# Nanobody design against MopA

A helix-borne tryptophan, its broad ring set among charged and polar neighbours, is the most distinctive residue of this site on the bacterial molybdenum-pterin-binding protein MopA. All structures and outcomes here are model predictions, so experiments might show something different.

Target sequence: MDLQPQQVLRLRIPLEDFIAMGPGKATLLEAILETGSISAAGRRLGMSYRKAWQLVDQMNHCFTSPVVTAMTGGVGGGGARVTELGLEALRQYRALETRAWEAIQPGLGAFSRLLQQP

Starting nanobody: QVQLQESGGGLVQPGGSLRLSCAASGRISSAYQMSWFRQAPGKEREFVAVAGKSFGATFYADSVQGRFTVSRDDAKNTVYLQMNSLKPEDTAVYYCAISRMTDDGEEILYWGQGTQVTVSS

Modelled complex:
Amino acid sequence: MDLQPQQVLRLRIPLEDFIAMGPGKATLLEAILETGSISAAGRRLGMSYRKAWQLVDQMNHCFTSPVVTAMTGGVGGGGARVTELGLEALRQYRALETRAWEAIQPGLGAFSRLLQQP
Amino acid sequence: QVQLQESGGGLVQPGGSLRLSCAASGRISSAYQMSWFRQAPGKEREFVAVAGKSFGATFYADSVQGRFTVSRDDAKNTVYLQMNSLKPEDTAVYYCAISRMTDDGEEILYWGQGTQVTVSS
């Protein structure tokens, strides 16, 4: 069984009433990096443009500066770019996720013995 | 603790216009989303519009696109809905909402009391 951290962990970094970073937001940032567009990132992830945009908008107001900005040409005419802060946030989040995974992985075997066997 | 108060509803003829307002009281984080929903008799509450801060973007339900305009005044913690070219199908109680986004979607934190809009000849 070759599990990935994201299949087991939903690590969330809170800020007051908000989730500043979490699995969905991290995956969205990666998709924006690859596609250059919030709309295309949303389509890749199976979410509406409104949902993808609302996630970006919230992140931009949780961090010390925006994590996604518009590209040249503005809204509708251009794309979107993950900022330097956005890249650092993503890197640190994935590092935290890996550390958490490493901490729990030894215990998953013992817990799995309580579960139904295929 | 946040309270939302809608105003501006009423009775209007088809083709007419109304402007709704929703004022929020209490501490409002800049990360909150302010949006409009509506509920027609016998139907589920449905999304109408949201105004965000990033990129100046607004989003509308397909049924109101081109007829309704949402805007916000952050200094007053108020969101507005300008409703033009009203149709009988727009008859509903209109609710203001404050939400946050989780990884699982939109979570409504606060609802307003609602204001009735009736479009009838």

Residues are numbered sequentially along each chain, not by an antibody scheme. Every swap is in the binder, and each variant is built on and compared with the reference, the best design so far.

Variant 1. Y32R replaces a CDR1 tyrosine that hydrogen-bonds to target D17 and rests against F18. The variant is a poorer predicted binder and is dropped. It cannot be placed reliably on the target. Arginine might seem a good partner for D17, but it probably makes a weak substitute for an aromatic ring beside F18.

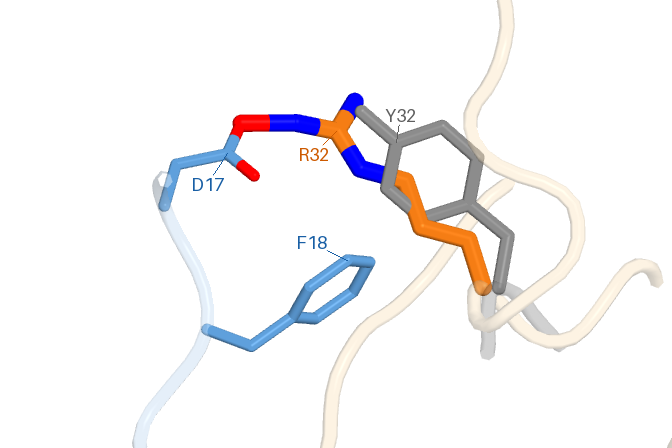
Y32R beside target D17 and F18, with the old side chain gray, the new one orange and target residues blue. Throughout, dashed lines are the polar contacts of just the one model drawn; the text goes by what most predictions agree on, which may be fewer bonds.

Variant 2. D104E lengthens a CDR3 acid that forms a salt bridge with target R10. This gives a better predicted binder, which becomes the reference. E104 holds no lasting contact, but binder S30 and S54 gain hydrogen bonds to target H61 and binder L109 meets target F18, while binder R100 loses its packing against target D17. Any benefit seems indirect, perhaps a resettling of the loops.

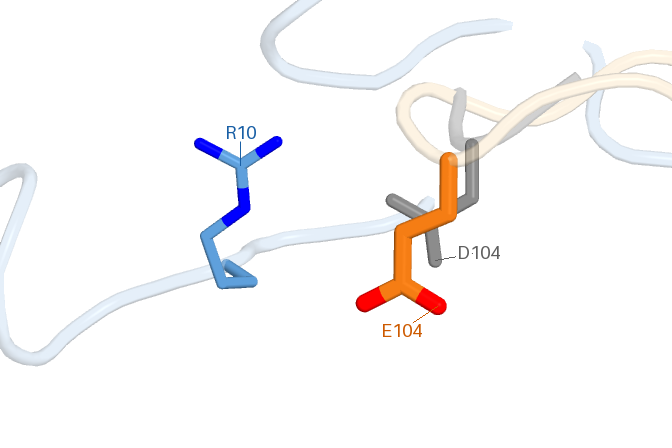
D104E with target R10.

Variant 3. Q33A trims a CDR1 glutamine that lies against target Q54 and hydrogen-bonds to it and to D57. The result is a far poorer predicted binder, so Q33 stays. No dependable binding arrangement emerges. In this reference, the position probably needs more reach toward the helix than alanine offers.

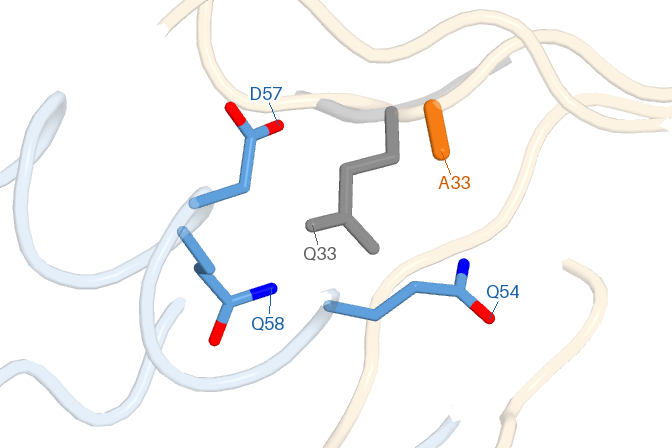
Q33A with target Q54, D57 and Q58.

Variant 4. S29N/Y110H changes a CDR1 serine touching target F18 and a CDR3 tyrosine hydrogen-bonded to target D17. The pair makes a poorer predicted binder and is set aside. N29 still touches F18, but H110 has no stable partner, and the bonds from binder S30 and S54 to target H61 disappear. Histidine may be too short to reach D17, though neither swap is tested alone.

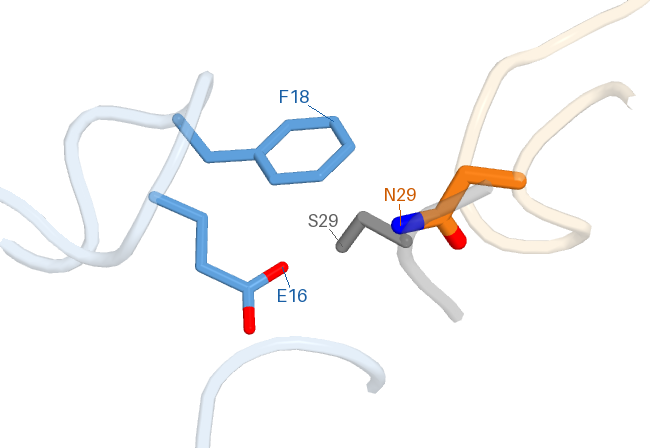
S29N with target E16 and F18.

Variant 5. S29G/D103M removes the serine beside target F18 and replaces a CDR3 aspartate that pairs with target R10, touches P23 and G24, and bonds to the G24 backbone. The variant is a better predicted binder, and both swaps enter the reference. G29 lets go of the target. M103 lies against target G24 and L55 and bonds through its backbone to K51, while binder V50 gains contact with target W53 and Q54. Nonpolar packing on L55 may repay the lost salt bridge, but the glycine could also contribute.

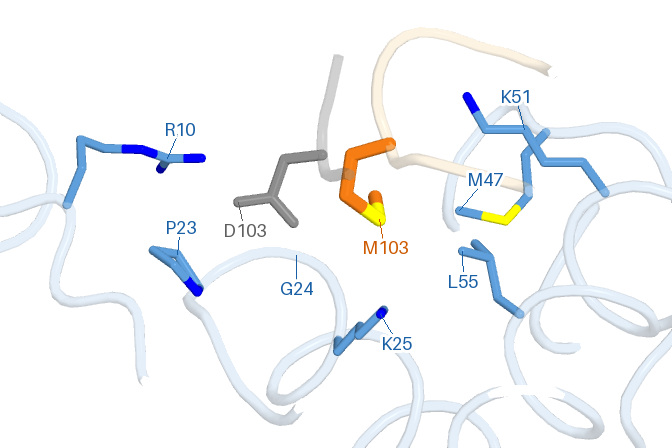
D103M with target R10, G24, K51, L55 and their neighbours.

Variant 6. S99H enlarges a CDR3 serine that only grazes target Q54. A poorer predicted binder results, and the serine is kept. H99 gains a hydrogen bond to Q54, so the contacts do not explain the decline.

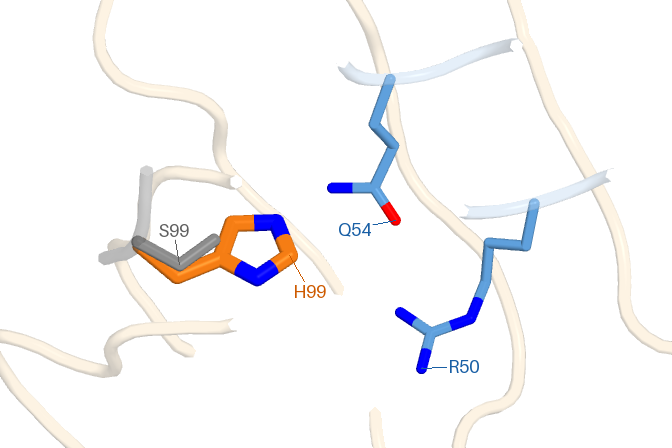
S99H with target R50 and Q54.

Variant 7. S54A/F59H alters CDR2, where the serine hydrogen-bonds to target D57 and N60 and the phenylalanine sits against target Y49, R50 and W53. This is a far poorer predicted binder and is discarded. A54 bonds through its backbone to D57 and H61 and touches N60 and H61, but the side-chain bonds are gone. H59 keeps the same neighbours with a more polar ring. Either the missing hydroxyl or weaker nonpolar packing could be responsible.

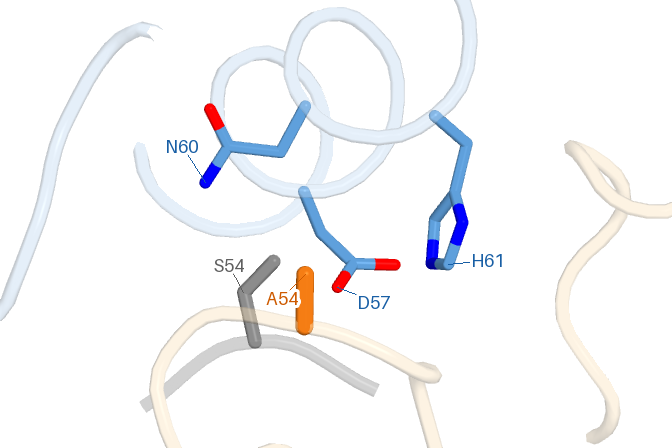
S54A with target D57, N60 and H61.

Variant 8. G52K/T102Y replaces a CDR2 glycine at the edge of contact with target W53 and D57, and a CDR3 threonine that brushes target K51 and L55. Together they yield a far poorer predicted binder, and neither is kept. The model finds no convincing placement. Burying a lysine charge or crowding in a tyrosine could each be costly, and the two effects cannot be separated.

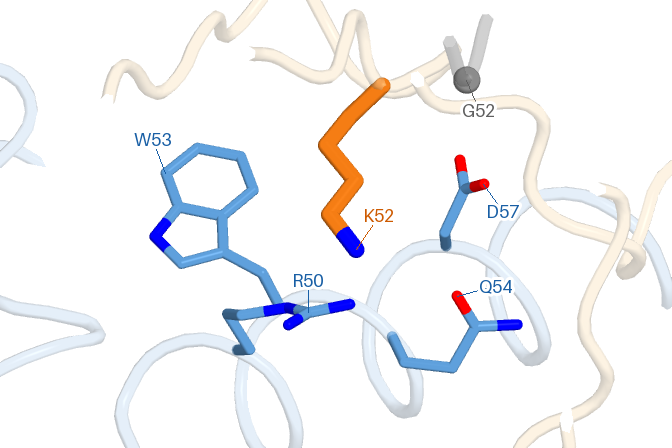
G52K with target R50, W53, Q54 and D57.

Variant 9. G52L changes only that glycine, which scarcely reaches target W53 and D57. The variant is a better predicted binder and takes over as the reference. L52 fits against target W53, Q54 and D57, and binder A57 also meets W53, although binder Q33 loses its bonds and packing with Q54. An uncharged, branched side chain probably fills a gap beside the tryptophan well enough to outweigh that loss.

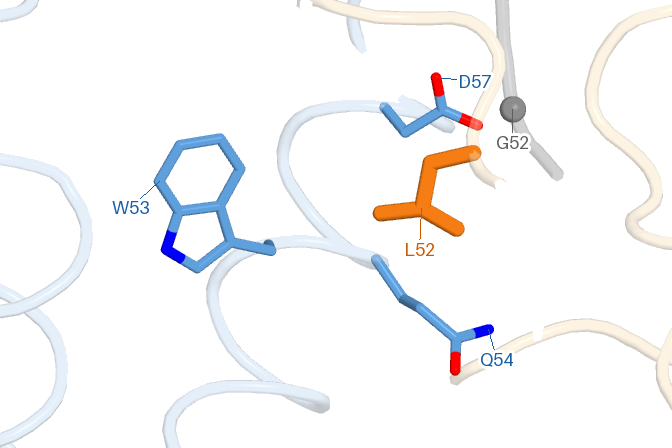
G52L with target W53, Q54 and D57.

Variant 10. A57S adds a hydroxyl to a CDR2 alanine resting on target W53. Predicted binding is about the same, and the reference stands. S57 keeps the contact and finds no hydrogen-bond partner on the target, which suggests that either small side chain serves.

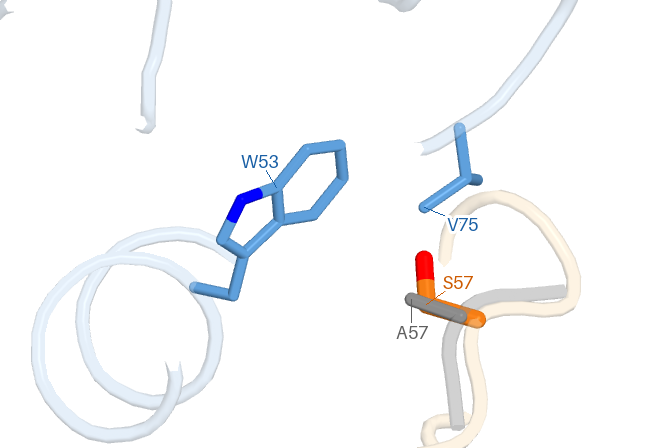
A57S with target W53 and V75.

Variant 11. S54T adds a methyl group to the serine bonded to target D57 and N60. It is a comparable predicted binder and is not adopted. T54 preserves those bonds, binder Q33 recovers its bonds to target Q54, and binder F55 slips off target I38. The retained hydroxyl is the likely reason so little changes.

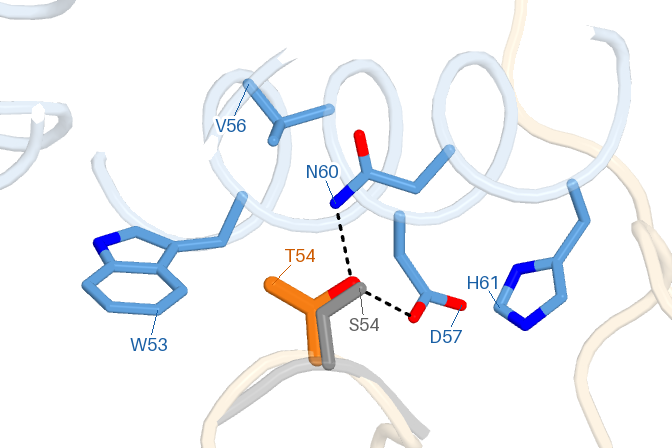
S54T with target W53, V56, D57, N60 and H61.

Variant 12. V50G/F55Y changes two CDR2 residues: a valine now in faint contact with target R50 and Q54, and a phenylalanine nestled among target I38, W53, V68, T69 and A70. The combination is a poorer predicted binder and is dropped. Y55 keeps W53 and A70 and bonds to N60 and the V68 backbone. Binder S54 loses its backbone bond and packing with target D57, and binder K53 leaves target H61. The loop seems to shift, whether from the new hydroxyl or from lost support at G50, which makes no lasting contact.

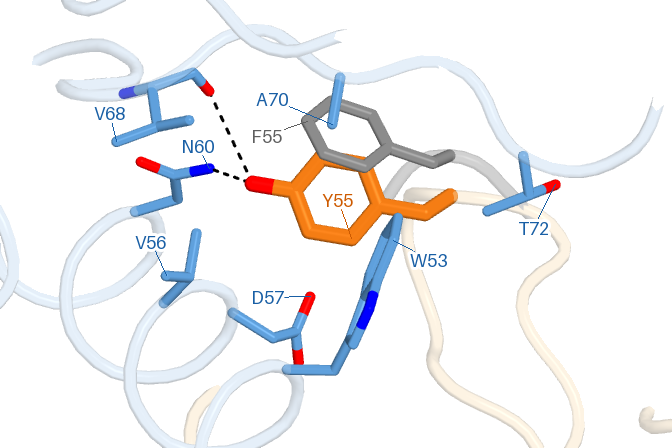
F55Y with target W53, N60, V68, A70 and their neighbours.

Variant 13. S54D puts an acid in place of the serine that bonds to target D57 and N60. The variant is neither a better nor a poorer predicted binder, so S54 remains. D54 keeps the backbone bond to D57 and hydrogen-bonds to N60 and H61. These bonds may offset repulsion from the nearby negative charge of D57.

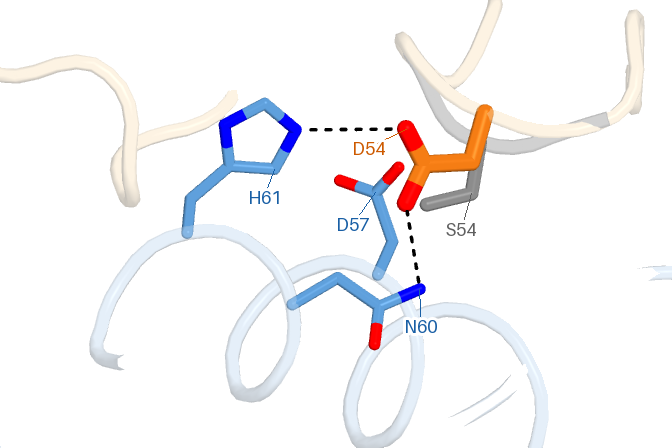
S54D with target D57, N60 and H61.

Variant 14. S30Y enlarges a CDR1 serine that touches target H61. Predicted binding hardly moves, and the swap is left out. Y30 touches the same histidine, and binder Q33 regains its bonds to target Q54. The ring reaches no additional partner, so its bulk probably adds little.

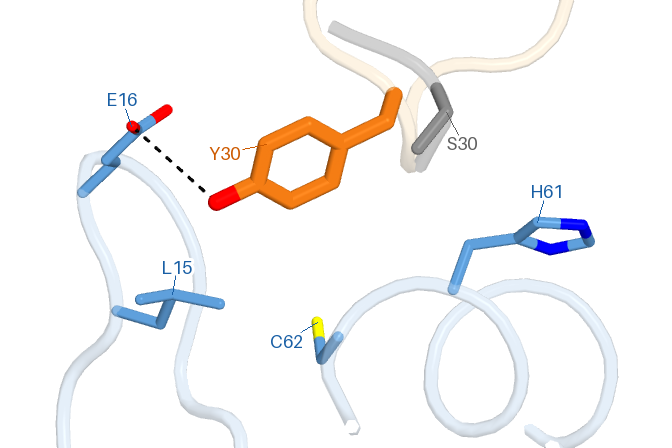
S30Y with target L15, E16, H61 and C62.

Variant 15. G105V gives a side chain to a CDR3 glycine that skims target K51. The outcome is a similar predicted binder, leaving the reference unchanged. V105 makes no persistent contact and may face solvent. The bonds from binder Q33 to target Q54 return here too, without evident benefit.

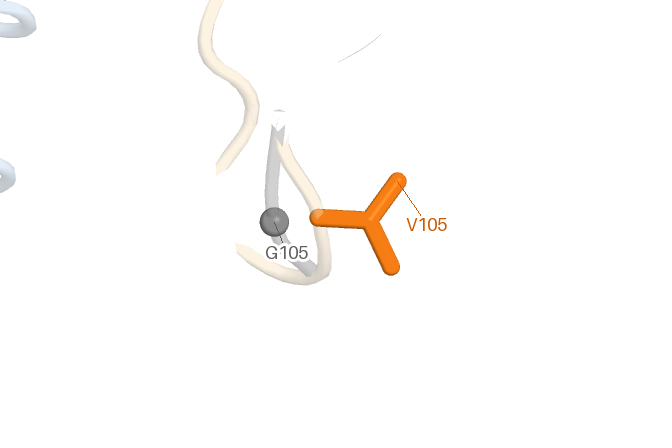
G105V, with no target residue near enough to be drawn.

Variant 16. Q33H/M103E replaces the glutamine, now only loosely touching target Q54 and D57, and the methionine lying against target G24 and L55. The pair is about level in predicted binding and is not carried forward. H33 hydrogen-bonds to Q54 and D57. E103 gives up L55 but keeps G24 and the backbone bond to K51, adding a salt bridge to R10 and bonds to the G24 and K25 backbones. Polar contacts may substitute for nonpolar ones, or the two swaps may cancel.

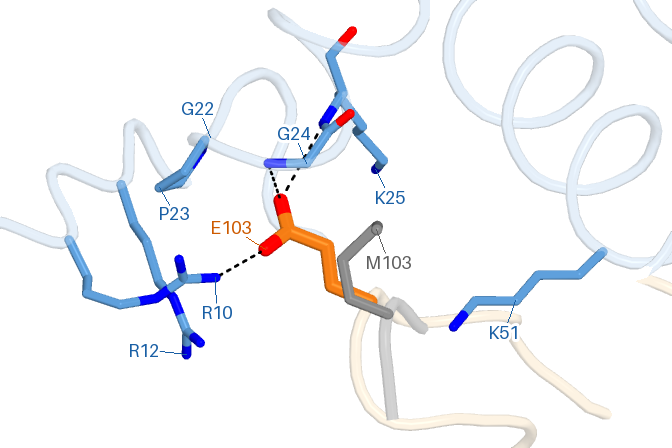
M103E with target R10, G24, K25, K51 and their neighbours.

Variant 17. A31T/S54A changes a CDR1 alanine touching target F18 and H61, along with the serine bonded to target D57 and N60. This variant is a poorer predicted binder and is set aside. T31 touches only F18, and A54 retains only its backbone bond to D57. Both variants containing S54A fare worse, which points to a need for side-chain hydrogen bonding here, although each carries a second swap.

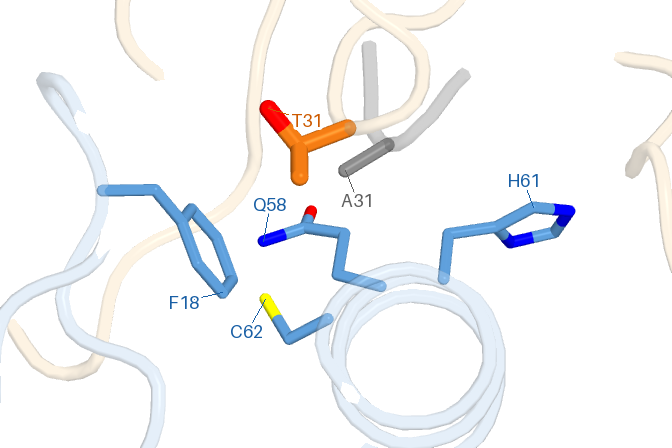
A31T with target F18, Q58, H61 and C62.

Variant 18. Y32W replaces the tyrosine that bonds to target D17 and lies against D17 and F18. It is an equivalent predicted binder, and Y32 stays. W32 keeps the packing without the hydrogen bond. Set beside Y32R, this suggests that the aromatic surface matters more than the hydroxyl.

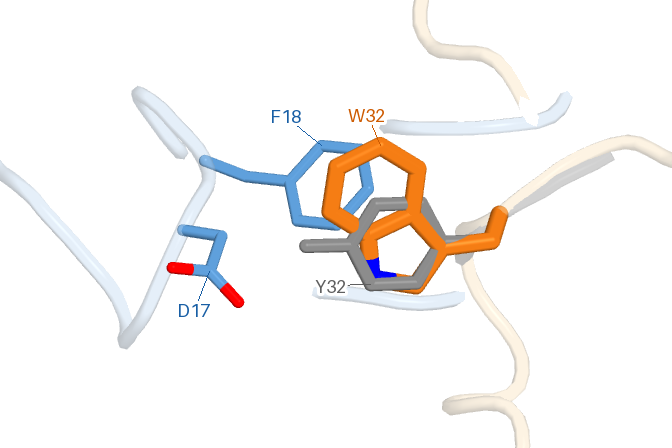
Y32W with target D17 and F18.

Variant 19. F55E puts an acid where phenylalanine contacts target I38, W53, V68, T69 and A70. Predicted binding is roughly unchanged, and the reference holds. E55 still touches W53 and A70 and bonds to the A70 backbone, while binder S54 gains contact with target W53. These gains may compensate for the lost ring.

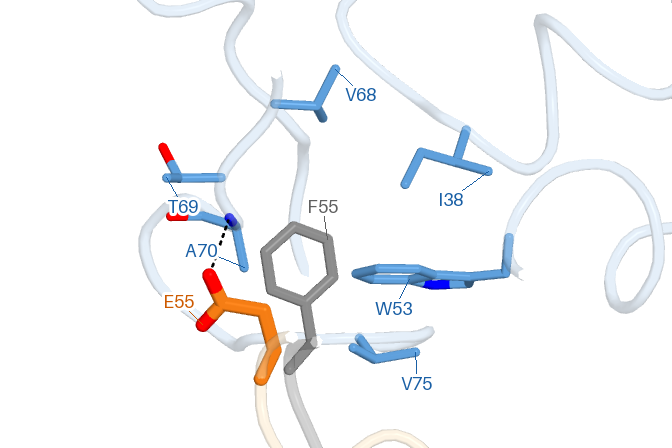
F55E with target I38, W53, V68, T69, A70 and V75.

The best design overall is variant 9, which carries S29G/G52L/D103M/D104E. It is a far better predicted binder than the starting nanobody, and its interface is modelled with confidence.

Final nanobody: QVQLQESGGGLVQPGGSLRLSCAASGRIGSAYQMSWFRQAPGKEREFVAVALKSFGATFYADSVQGRFTVSRDDAKNTVYLQMNSLKPEDTAVYYCAISRMTMEGEEILYWGQGTQVTVSS

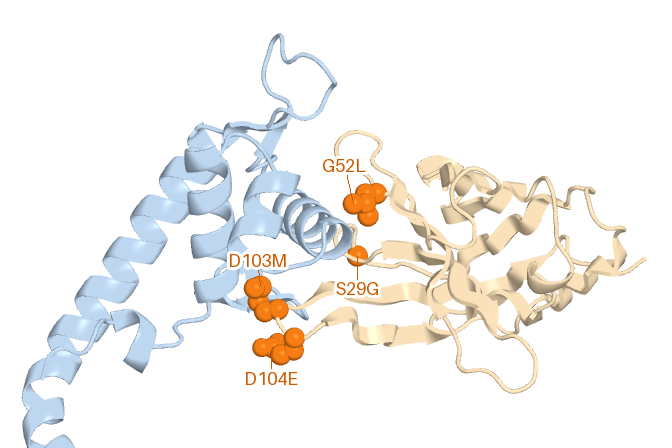
The final complex, with the target pale blue, the binder pale orange and the side chains that differ from the start as orange spheres.

The predictions favor a binder that covers the target helix around W53 with CDR2. Leucine at binder position 52 gives the clearest gain from a new direct contact, and it sits alongside F59 and a small residue at 57. Position 54 suits a side chain that can hydrogen-bond to target N60, with serine, threonine and aspartate all serving. At 55, phenylalanine packing and a glutamate bond to the target backbone do about equally well.

Around this core, the predictions favor an aromatic residue at binder 32 against target D17 and F18, and a polar residue with some reach at 33. In CDR3, M101 and M103 cover target L55 and E106 pairs with target R50, though glutamate at 103 is tolerated together with H33. Glutamate is preferred to aspartate at 104 despite making no lasting contact, and extra bulk at 30 or 105 brings no predicted gain.

The single swaps to avoid are Y32R, Q33A and S99H. The predictions also disfavor S54A/F59H and G52K/T102Y strongly, and S29N/Y110H, V50G/F55Y and A31T/S54A less so, without showing which member of each pair is responsible.